Mutations in a minibinder against an HTH merR-type domain-containing protein

The target was an HTH merR-type domain-containing protein from Alphaproteobacteria.

Target sequence: MARSRHVYTLKEVAALIGENLELIEEVTANSDNIIDGEMIHVSDGSEYGTRALTQDGVECLQDLLADIRTWDGGIRAFLVGEQCDPGMIERVMADEKKR

Starting binder sequence: MSERELKKVKRRIRTAILRGYRELKQKARKELAKQPEIAEELVQEFKKEKHKQLKALDEASEEELKKVVKEFEKTRKILLKKLNYYINLYN

This is the structural model for those sequences.
């Protein structure tokens, strides 16, 4: 018998940990960035569904973001290296300045 | 160590692996920018090796962690040598 697990949508995660939602969406789009089994995809009737993280998944994401901030060029260089839309990068960096 | 502590150690190793493979990817795309098909073939090889190592890490016992780190460092060196070979060949 499987026990239910509490999971958080990415929107809830962004609010809970004080991170930009678009940044979290970019990081979690690569499933390698989250420990296997700690991110789930919920079919909710929308075209792509929604992603959610367990508590361990949230902690993994927080640790990774903290480490990315120590990498050369920080969050900006990370997003540039992922070839993200420049408009999105600037929106994320505007929130990053408030940290 | 406790299960909680093991998870924390695995997360640290995980981010080190992610960083190492990201650096290889960035170097390939930067140094082989004029040969993008070659760069992307290498990036796909890096991704395959990354997947193998992340799986090995996630499945590792406490006793296996040193082996996982050692294999990561070894593979990273091999892949960097291969990348530098292609950089020298095409630049």
């Amino acid at each position: 018998m499987a026990r239910s697990r509490h999971v958080y949508t990415l929107k809830e995660v962004a609010a809970l940990i004080g991170e930009n939602l678009e940044l979290i969406e970019e990081v979690t789009a690569n499933s390698d960035n989250i420990i296997d089994g700690e991110m789930i995809h919920v079919s909710d009737g929308s075209e792509y569904g929604t992603r959610a993280l367990t508590q361990d998944g949230v902690e993994c994401l927080q640790d990774l973001l903290a480490d990315i901030r120590t990498w050369d060029g920080g969050i900006r260089a990370f997003l540039v290296g992922e070839q993200c839309d420049p408009g999105m990068i600037e929106r994320v960096m505007a929130d990053e300045k408030k940290r | 160590m406790s299960e909680r502590e093991l998870k924390k150690v695995k997360r640290r190793i995980r981010t080190a692996i992610l960083r190492g493979y990201r650096e290889l990817k960035q170097k390939a795309r930067k140094e082989l920018a004029k040969q993008p098909e070659i760069a992307e073939e290498l990036v796909q090889e890096f991704k395959k090796e990354k997947h193998k190592q992340l799986k090995a890490l996630d499945e590792a016992s406490e006793e296996e962690l040193k082996k996982v780190v050692k294999e990561f460092e070894k593979t990273r060196k091999i892949l960097l040598k291969k990348l530098n070979y292609y950089i020298n060949l095409y630049n």

Every structure and effect on binding described here was computed, not measured.

The first variant carried the binder mutations Arg22Phe/Leu54Phe. Arg22, in helix 1, had rested against the target's Trp71 and Phe78 and hydrogen-bonded to its Ala77 backbone, while Leu54, in helix 2, touched its Asp32. This variant was predicted to bind far better. Phe22 lay against target Trp71, Phe78, Gly81 and Glu82, and Phe54 stayed on Asp32. A ring plausibly suited the aromatic patch, although either mutation could have contributed. The variant became the template, the design on which further mutations were made.

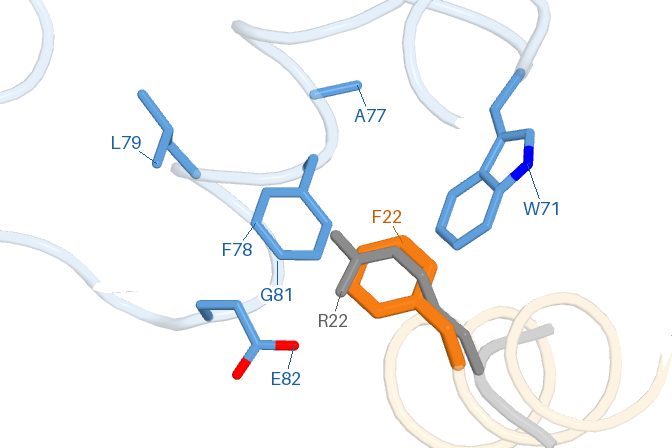
Arg22Phe, with the old side chain gray, the new one orange and target residues, including Trp71 and Phe78, blue. Throughout, dashed lines are the polar contacts of just the one model drawn; the discussion ignores those that don't recur across predictions.

In Lys7Asn/Leu18Tyr, both on helix 1, the lysine had formed salt bridges with target Glu38 and Asp56, and the leucine had touched target Asp32 and Leu64. With this pair, affinity was expected to fall sharply. Tyr18 reached target Asn33, Trp71, Phe78 and Glu82, but Asn7 found no lasting partner. Lost charge pairing or the bulk of tyrosine may have outweighed the added contacts.

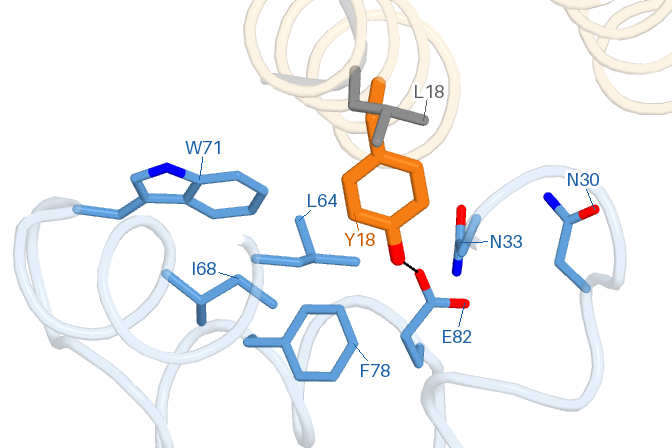
Leu18Tyr among target Asn33, Leu64, Trp71, Phe78 and Glu82.

Arg4Glu/Lys25Ala replaced helix 1 residues that formed salt bridges with target Glu59 and Glu82, respectively. Predicted affinity was neither appreciably gained nor lost, and the template was kept. Glu4 sat near the like-charged target Asp56, and Ala25 made no stable contact. Both bridges were apparently dispensable, as is common for charge pairs exposed to water.

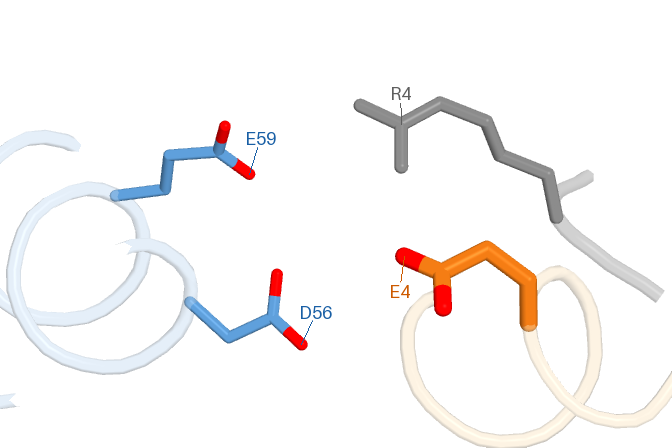
Arg4Glu near target Asp56 and Glu59.

Thr15Trp/Phe22Ala changed a helix 1 threonine touching target Asp67 and the ring on the aromatic patch. Relative to the template, modelled binding was essentially unchanged, and neither mutation was retained. Trp15 spread across target Asp63, Leu64 and Asp67, whereas Ala22 reached only Trp71. A gain at one site may have offset a loss at the other.

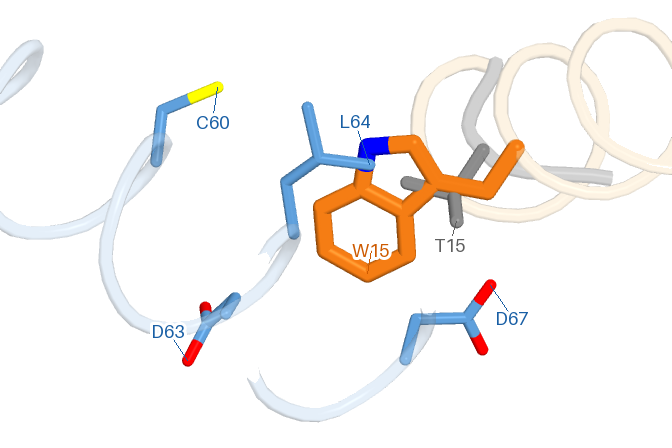
Thr15Trp beside target Cys60, Asp63, Leu64 and Asp67.

Lys7Tyr/Phe22His altered the lysine paired with target Glu38 and Asp56 and the ring against target Trp71 and Phe78. The variant was predicted to bind about equally well and was set aside. Tyr7 touched target Ile35 and Asp56 and hydrogen-bonded to Glu38, while His22 kept both aromatic neighbors and hydrogen-bonded to target Glu82. These polar rings seemed to be adequate substitutes.

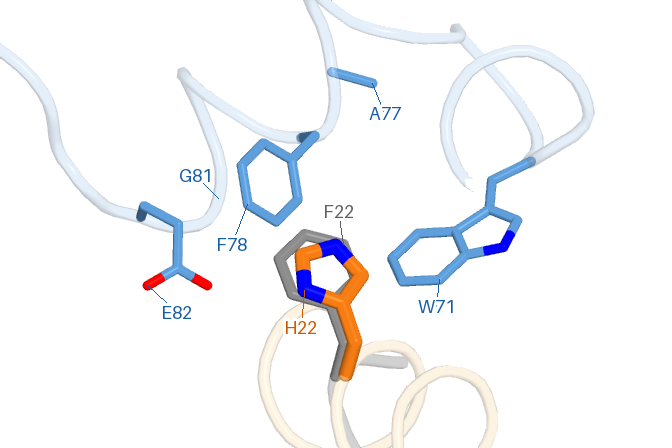
Phe22His with target Trp71, Phe78 and Glu82.

In Arg14Val/Gln26Phe, both on helix 1, the arginine had hydrogen-bonded to the target's Asp32 backbone and touched its Ile35, while the glutamine only grazed its Ala77 and Gly81. A binder carrying both was expected to have much lower affinity. Val14 touched only target Asn33, and Phe26 had no persistent partner. Valine's side chain cannot donate a hydrogen bond, which may account for some of the loss.

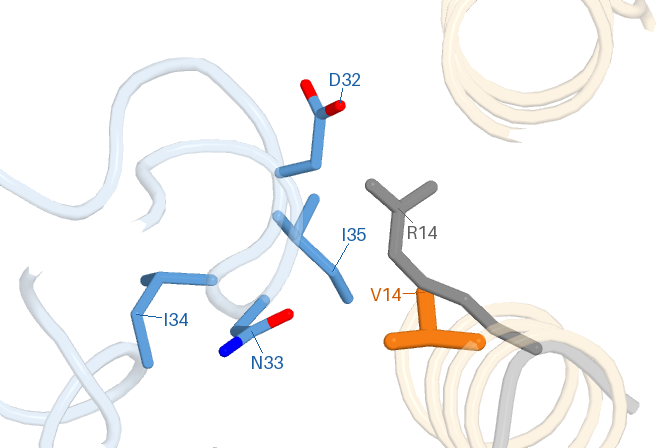
Arg14Val beside target Asp32, Asn33, Ile34 and Ile35.

Lys50Asn/His51Arg changed two helix 2 residues that held target Asp32, the lysine by a salt bridge and the histidine by a hydrogen bond. As a result, much predicted affinity was lost. Asn50 scarcely reached Asp32, and Arg51 took over the salt bridge. Moving the positive charge along by one position apparently could not replace the original arrangement.

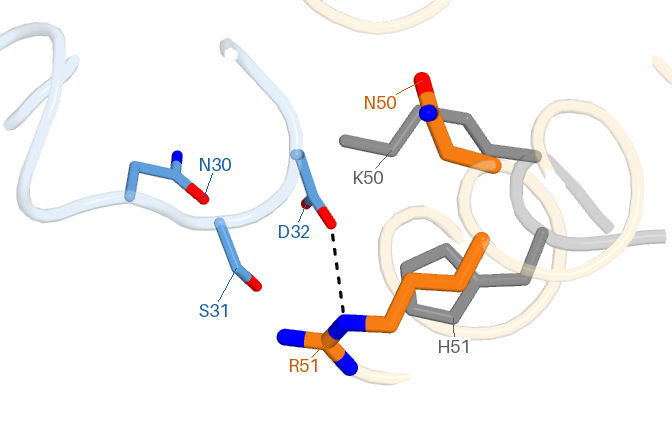
Lys50Asn/His51Arg near target Asn30, Ser31 and Asp32.

Gln26Lys/Lys47Arg involved two peripheral residues, the first brushing target Ala77 and Gly81 and the second, on helix 2, brushing target Asp32. Computed binding stayed level with that of the template, which remained in place. Lys26 grazed target Asp72, and Arg47 formed a salt bridge with Asp32. That bridge perhaps added little because binder Lys50 and His51 already engaged the aspartate.

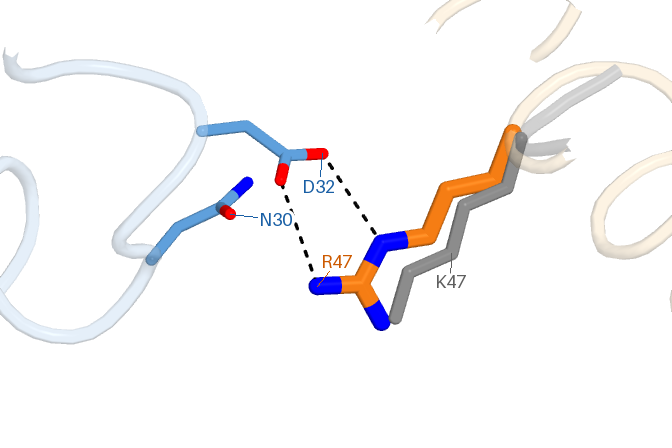
Lys47Arg near target Asn30 and Asp32.

Arg19Phe/Lys50His replaced a helix 1 arginine lying against target Trp71 and the lysine paired with target Asp32. The variant was predicted to bind far worse. Phe19 still met Trp71, but His50 hardly reached Asp32. Histidine is shorter than lysine and mostly uncharged, so the missing salt bridge was a plausible cause.

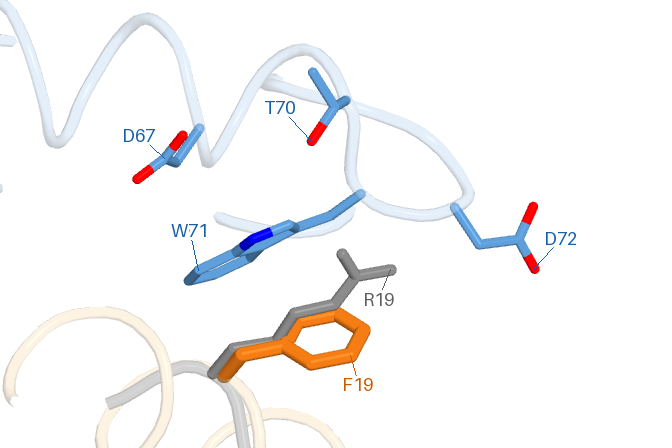
Arg19Phe beside target Thr70, Trp71 and Asp72.

Arg14Tyr/Arg19Tyr exchanged the arginine at the target's Asp32 backbone and Ile35, and the one against its Trp71. With both tyrosines present, modelled affinity fell steeply. Tyr14 hydrogen-bonded instead to the backbone of target Asn33 and Ile34, and Tyr19 stayed on Trp71. Removing two positive charges beside an acidic surface may have cost more than the new bonds returned.

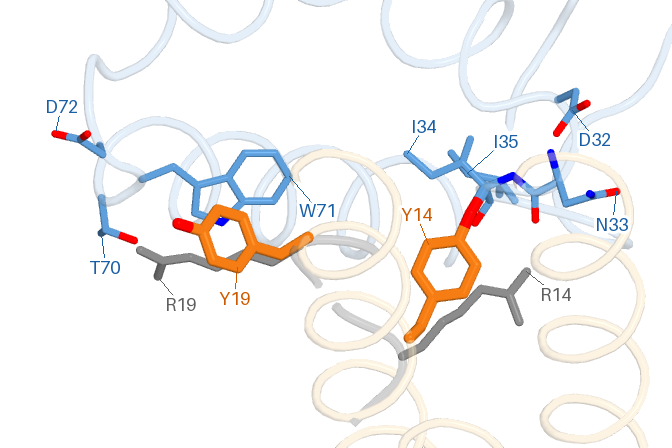
Arg14Tyr/Arg19Tyr with target Asp32, Asn33, Ile34 and Trp71.

In Leu18Tyr/Lys50Glu, the leucine had touched target Asp32 and Leu64, and the lysine had paired with that same aspartate. The result was a large loss of predicted affinity. Tyr18 again reached the aromatic patch, Glu50 made no lasting contact, and binder Lys25 lost its bridge to target Glu82. Asp32 probably repelled the glutamate, though the tyrosine may also have been costly.

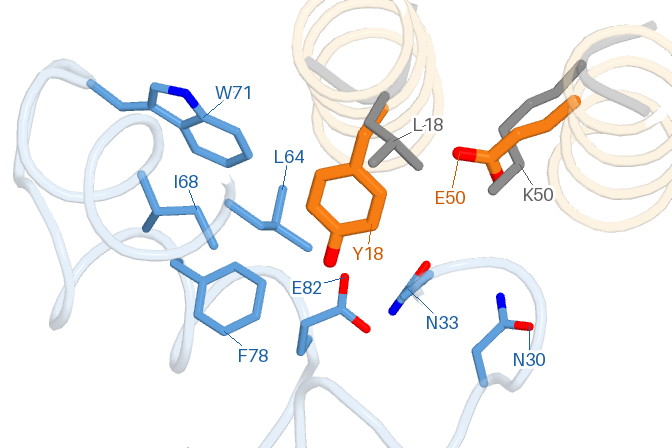
Leu18Tyr/Lys50Glu with target Asn33, Leu64, Trp71 and Phe78.

Arg19Leu/Lys50Glu changed the residues contacting target Trp71 and Asp32, respectively. Compared with the template, computed binding deteriorated greatly. Leu19 preserved the tryptophan contact, but Glu50 was again disengaged, and binder Phe22 slipped off target Gly81 and Glu82. Reversing the charge beside Asp32 was a likely contributor, leaving the effect of leucine uncertain.

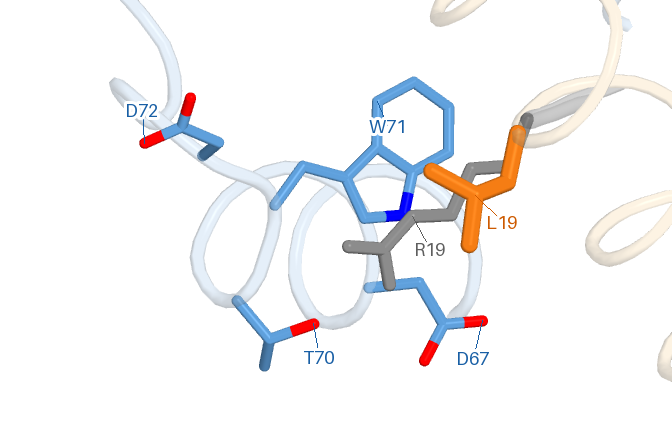
Arg19Leu beside target Thr70, Trp71 and Asp72.

Phe22Ile/Gln26Asn replaced the ring spanning target Trp71, Phe78, Gly81 and Glu82 and the glutamine at the edge of that patch. This variant was predicted to bind worse. Ile22 kept only Trp71, and Asn26 just brushed Gly81. Reduced coverage was a reasonable explanation, provided that Trp15 had compensated for the similar loss in the earlier Ala22 variant.

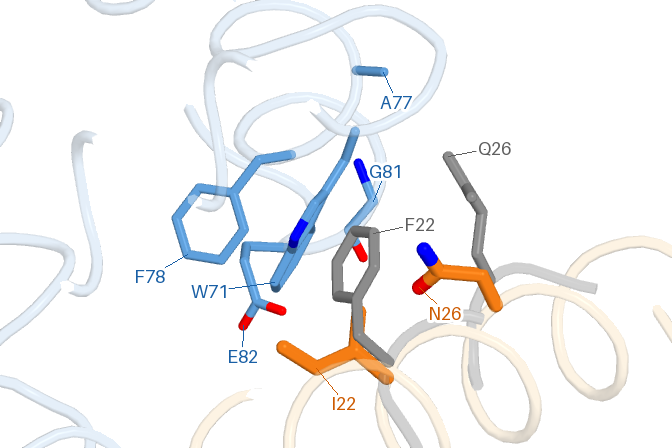
Phe22Ile/Gln26Asn near target Trp71, Phe78 and Gly81.

In Arg11Val/Lys50Arg, the helix 1 arginine had lain along target Glu59 and Cys60 and formed a salt bridge with Asp63, while the lysine held target Asp32. With these mutations, affinity was expected to drop greatly. Val11 touched only target Ile35. Arg50 kept a salt bridge to Asp32, but neither it nor binder His51 packed against that residue. Fit may therefore have mattered as well as charge, although the valine could have shared the blame.

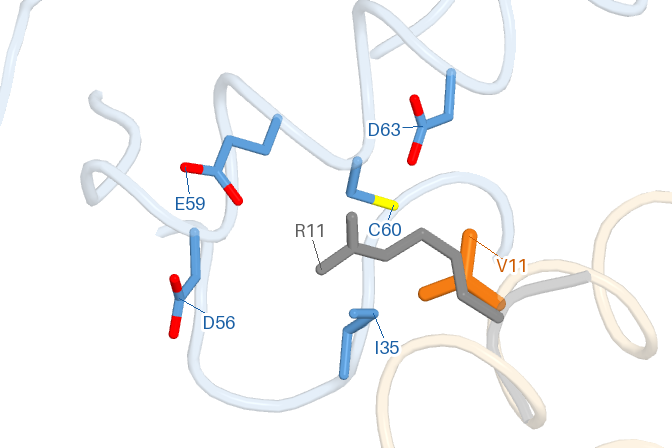
Arg11Val among target Ile35, Glu59, Cys60 and Asp63.

Arg11Thr/Thr15Asn changed the arginine bridged to target Asp63 and the threonine on target Asp67. As a result, predicted affinity was gained, and this variant became the template. Thr11 touched Asp63, Asn15 met target Leu64 as well as Asp67, and binder Lys7 settled against target Asp56. The salt bridge at position 11 thus seemed unnecessary, though these small contact changes did not clearly explain the gain.

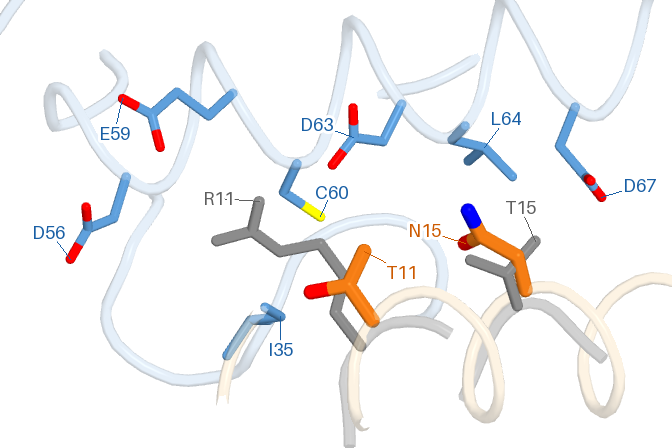
Arg11Thr/Thr15Asn with target Asp63, Leu64 and Asp67.

Thr11Arg/His51Arg replaced the threonine on target Asp63 and the histidine hydrogen-bonded to target Asp32. Against the new template, modelled binding was about the same, and the pair was not adopted. Arg11 formed salt bridges with target Glu59 and Asp63, and Arg51 formed one with Asp32. The added bridges brought no net benefit, perhaps because pairing charges requires stripping water from them.

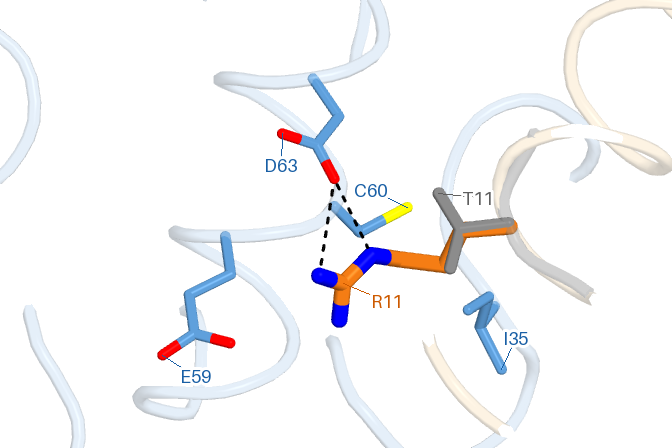
Thr11Arg among target Ile35, Glu59, Cys60 and Asp63.

In Asn15Phe/His51Arg, the asparagine had touched target Leu64 and Asp67, and the histidine had held target Asp32. The variant was predicted to bind more weakly. Phe15 added contacts with target Cys60 and Asp63, but Arg51 scarcely reached Asp32, and binder Lys50 lost its salt bridge there. A looser hold on the aspartate may have outweighed the ring's broader contact.

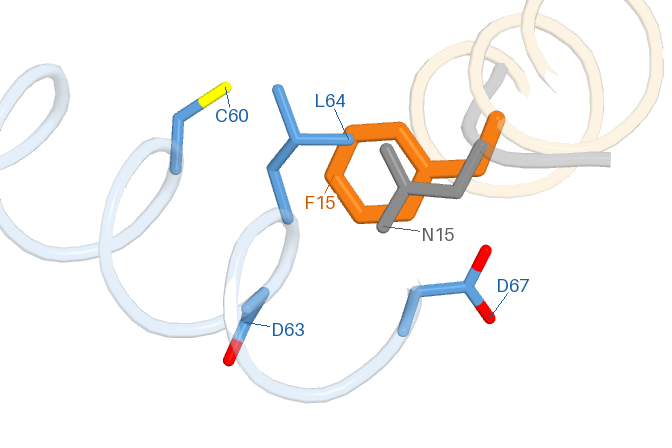
Asn15Phe beside target Cys60, Asp63, Leu64 and Asp67.

Thr11Met/Phe54Ile changed residues resting on target Asp63 and Asp32, respectively. With both in place, affinity was expected to rise. Met11 lay across target Ile35, Glu59 and Cys60, and Ile54 stayed on Asp32. Binder Asn15 and Arg19 gained hydrogen bonds to target Asp63 and Thr70, respectively, although Phe22 left target Phe78 and Gly81. Flexible, nonpolar methionine plausibly suited the surface around Ile35 and Cys60, but its effect could not be separated from that of Ile54.

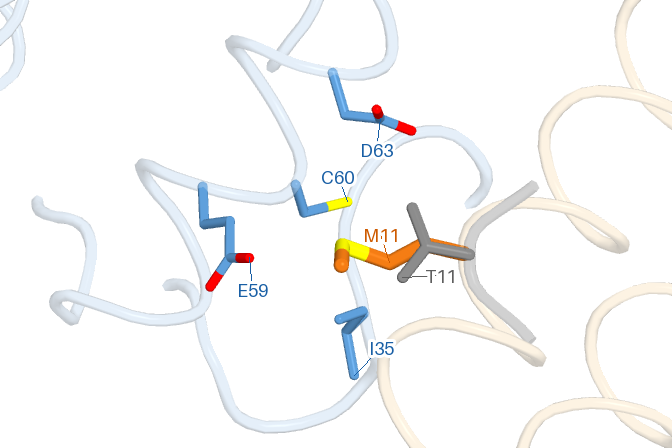
Thr11Met among target Ile35, Glu59, Cys60 and Asp63.

This last variant was the best overall. It differed from the start by Arg11Met/Thr15Asn/Arg22Phe/Leu54Ile and was predicted to bind far better than the start, with a confidently modelled interface.

Final binder sequence: MSERELKKVKMRIRNAILRGYFELKQKARKELAKQPEIAEELVQEFKKEKHKQIKALDEASEEELKKVVKEFEKTRKILLKKLNYYINLYN

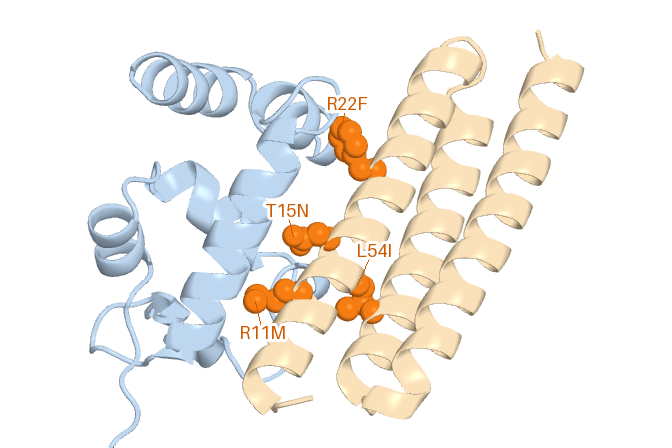
The final complex, with the target pale blue, the binder pale orange and side chains that differ from the start as orange spheres.

The predictions favored a binder that held target Asp32 from both helices, with Arg14 bonded to its backbone, Lys50 and His51 beside it, and a hydrophobic residue at position 54. Along helix 1, they favored Lys7 near target Glu38 and Asp56, methionine at 11 against target Ile35 and Cys60, asparagine at 15 and leucine at 18 over target Leu64, and Arg19 and an aromatic ring at 22 against target Trp71.

Because mutations came in pairs, these preferences remained inferences. Every variant that replaced Lys50, Arg14 or Arg19, or placed tyrosine at 18, was predicted to bind far worse, making those the changes to avoid, although Arg19 was only ever replaced alongside Lys50 or Arg14. Extra salt bridges brought no evident gain. Despite the target's acidic surface, the predictions favored a few well-placed positive charges and close packing over simply adding more charge.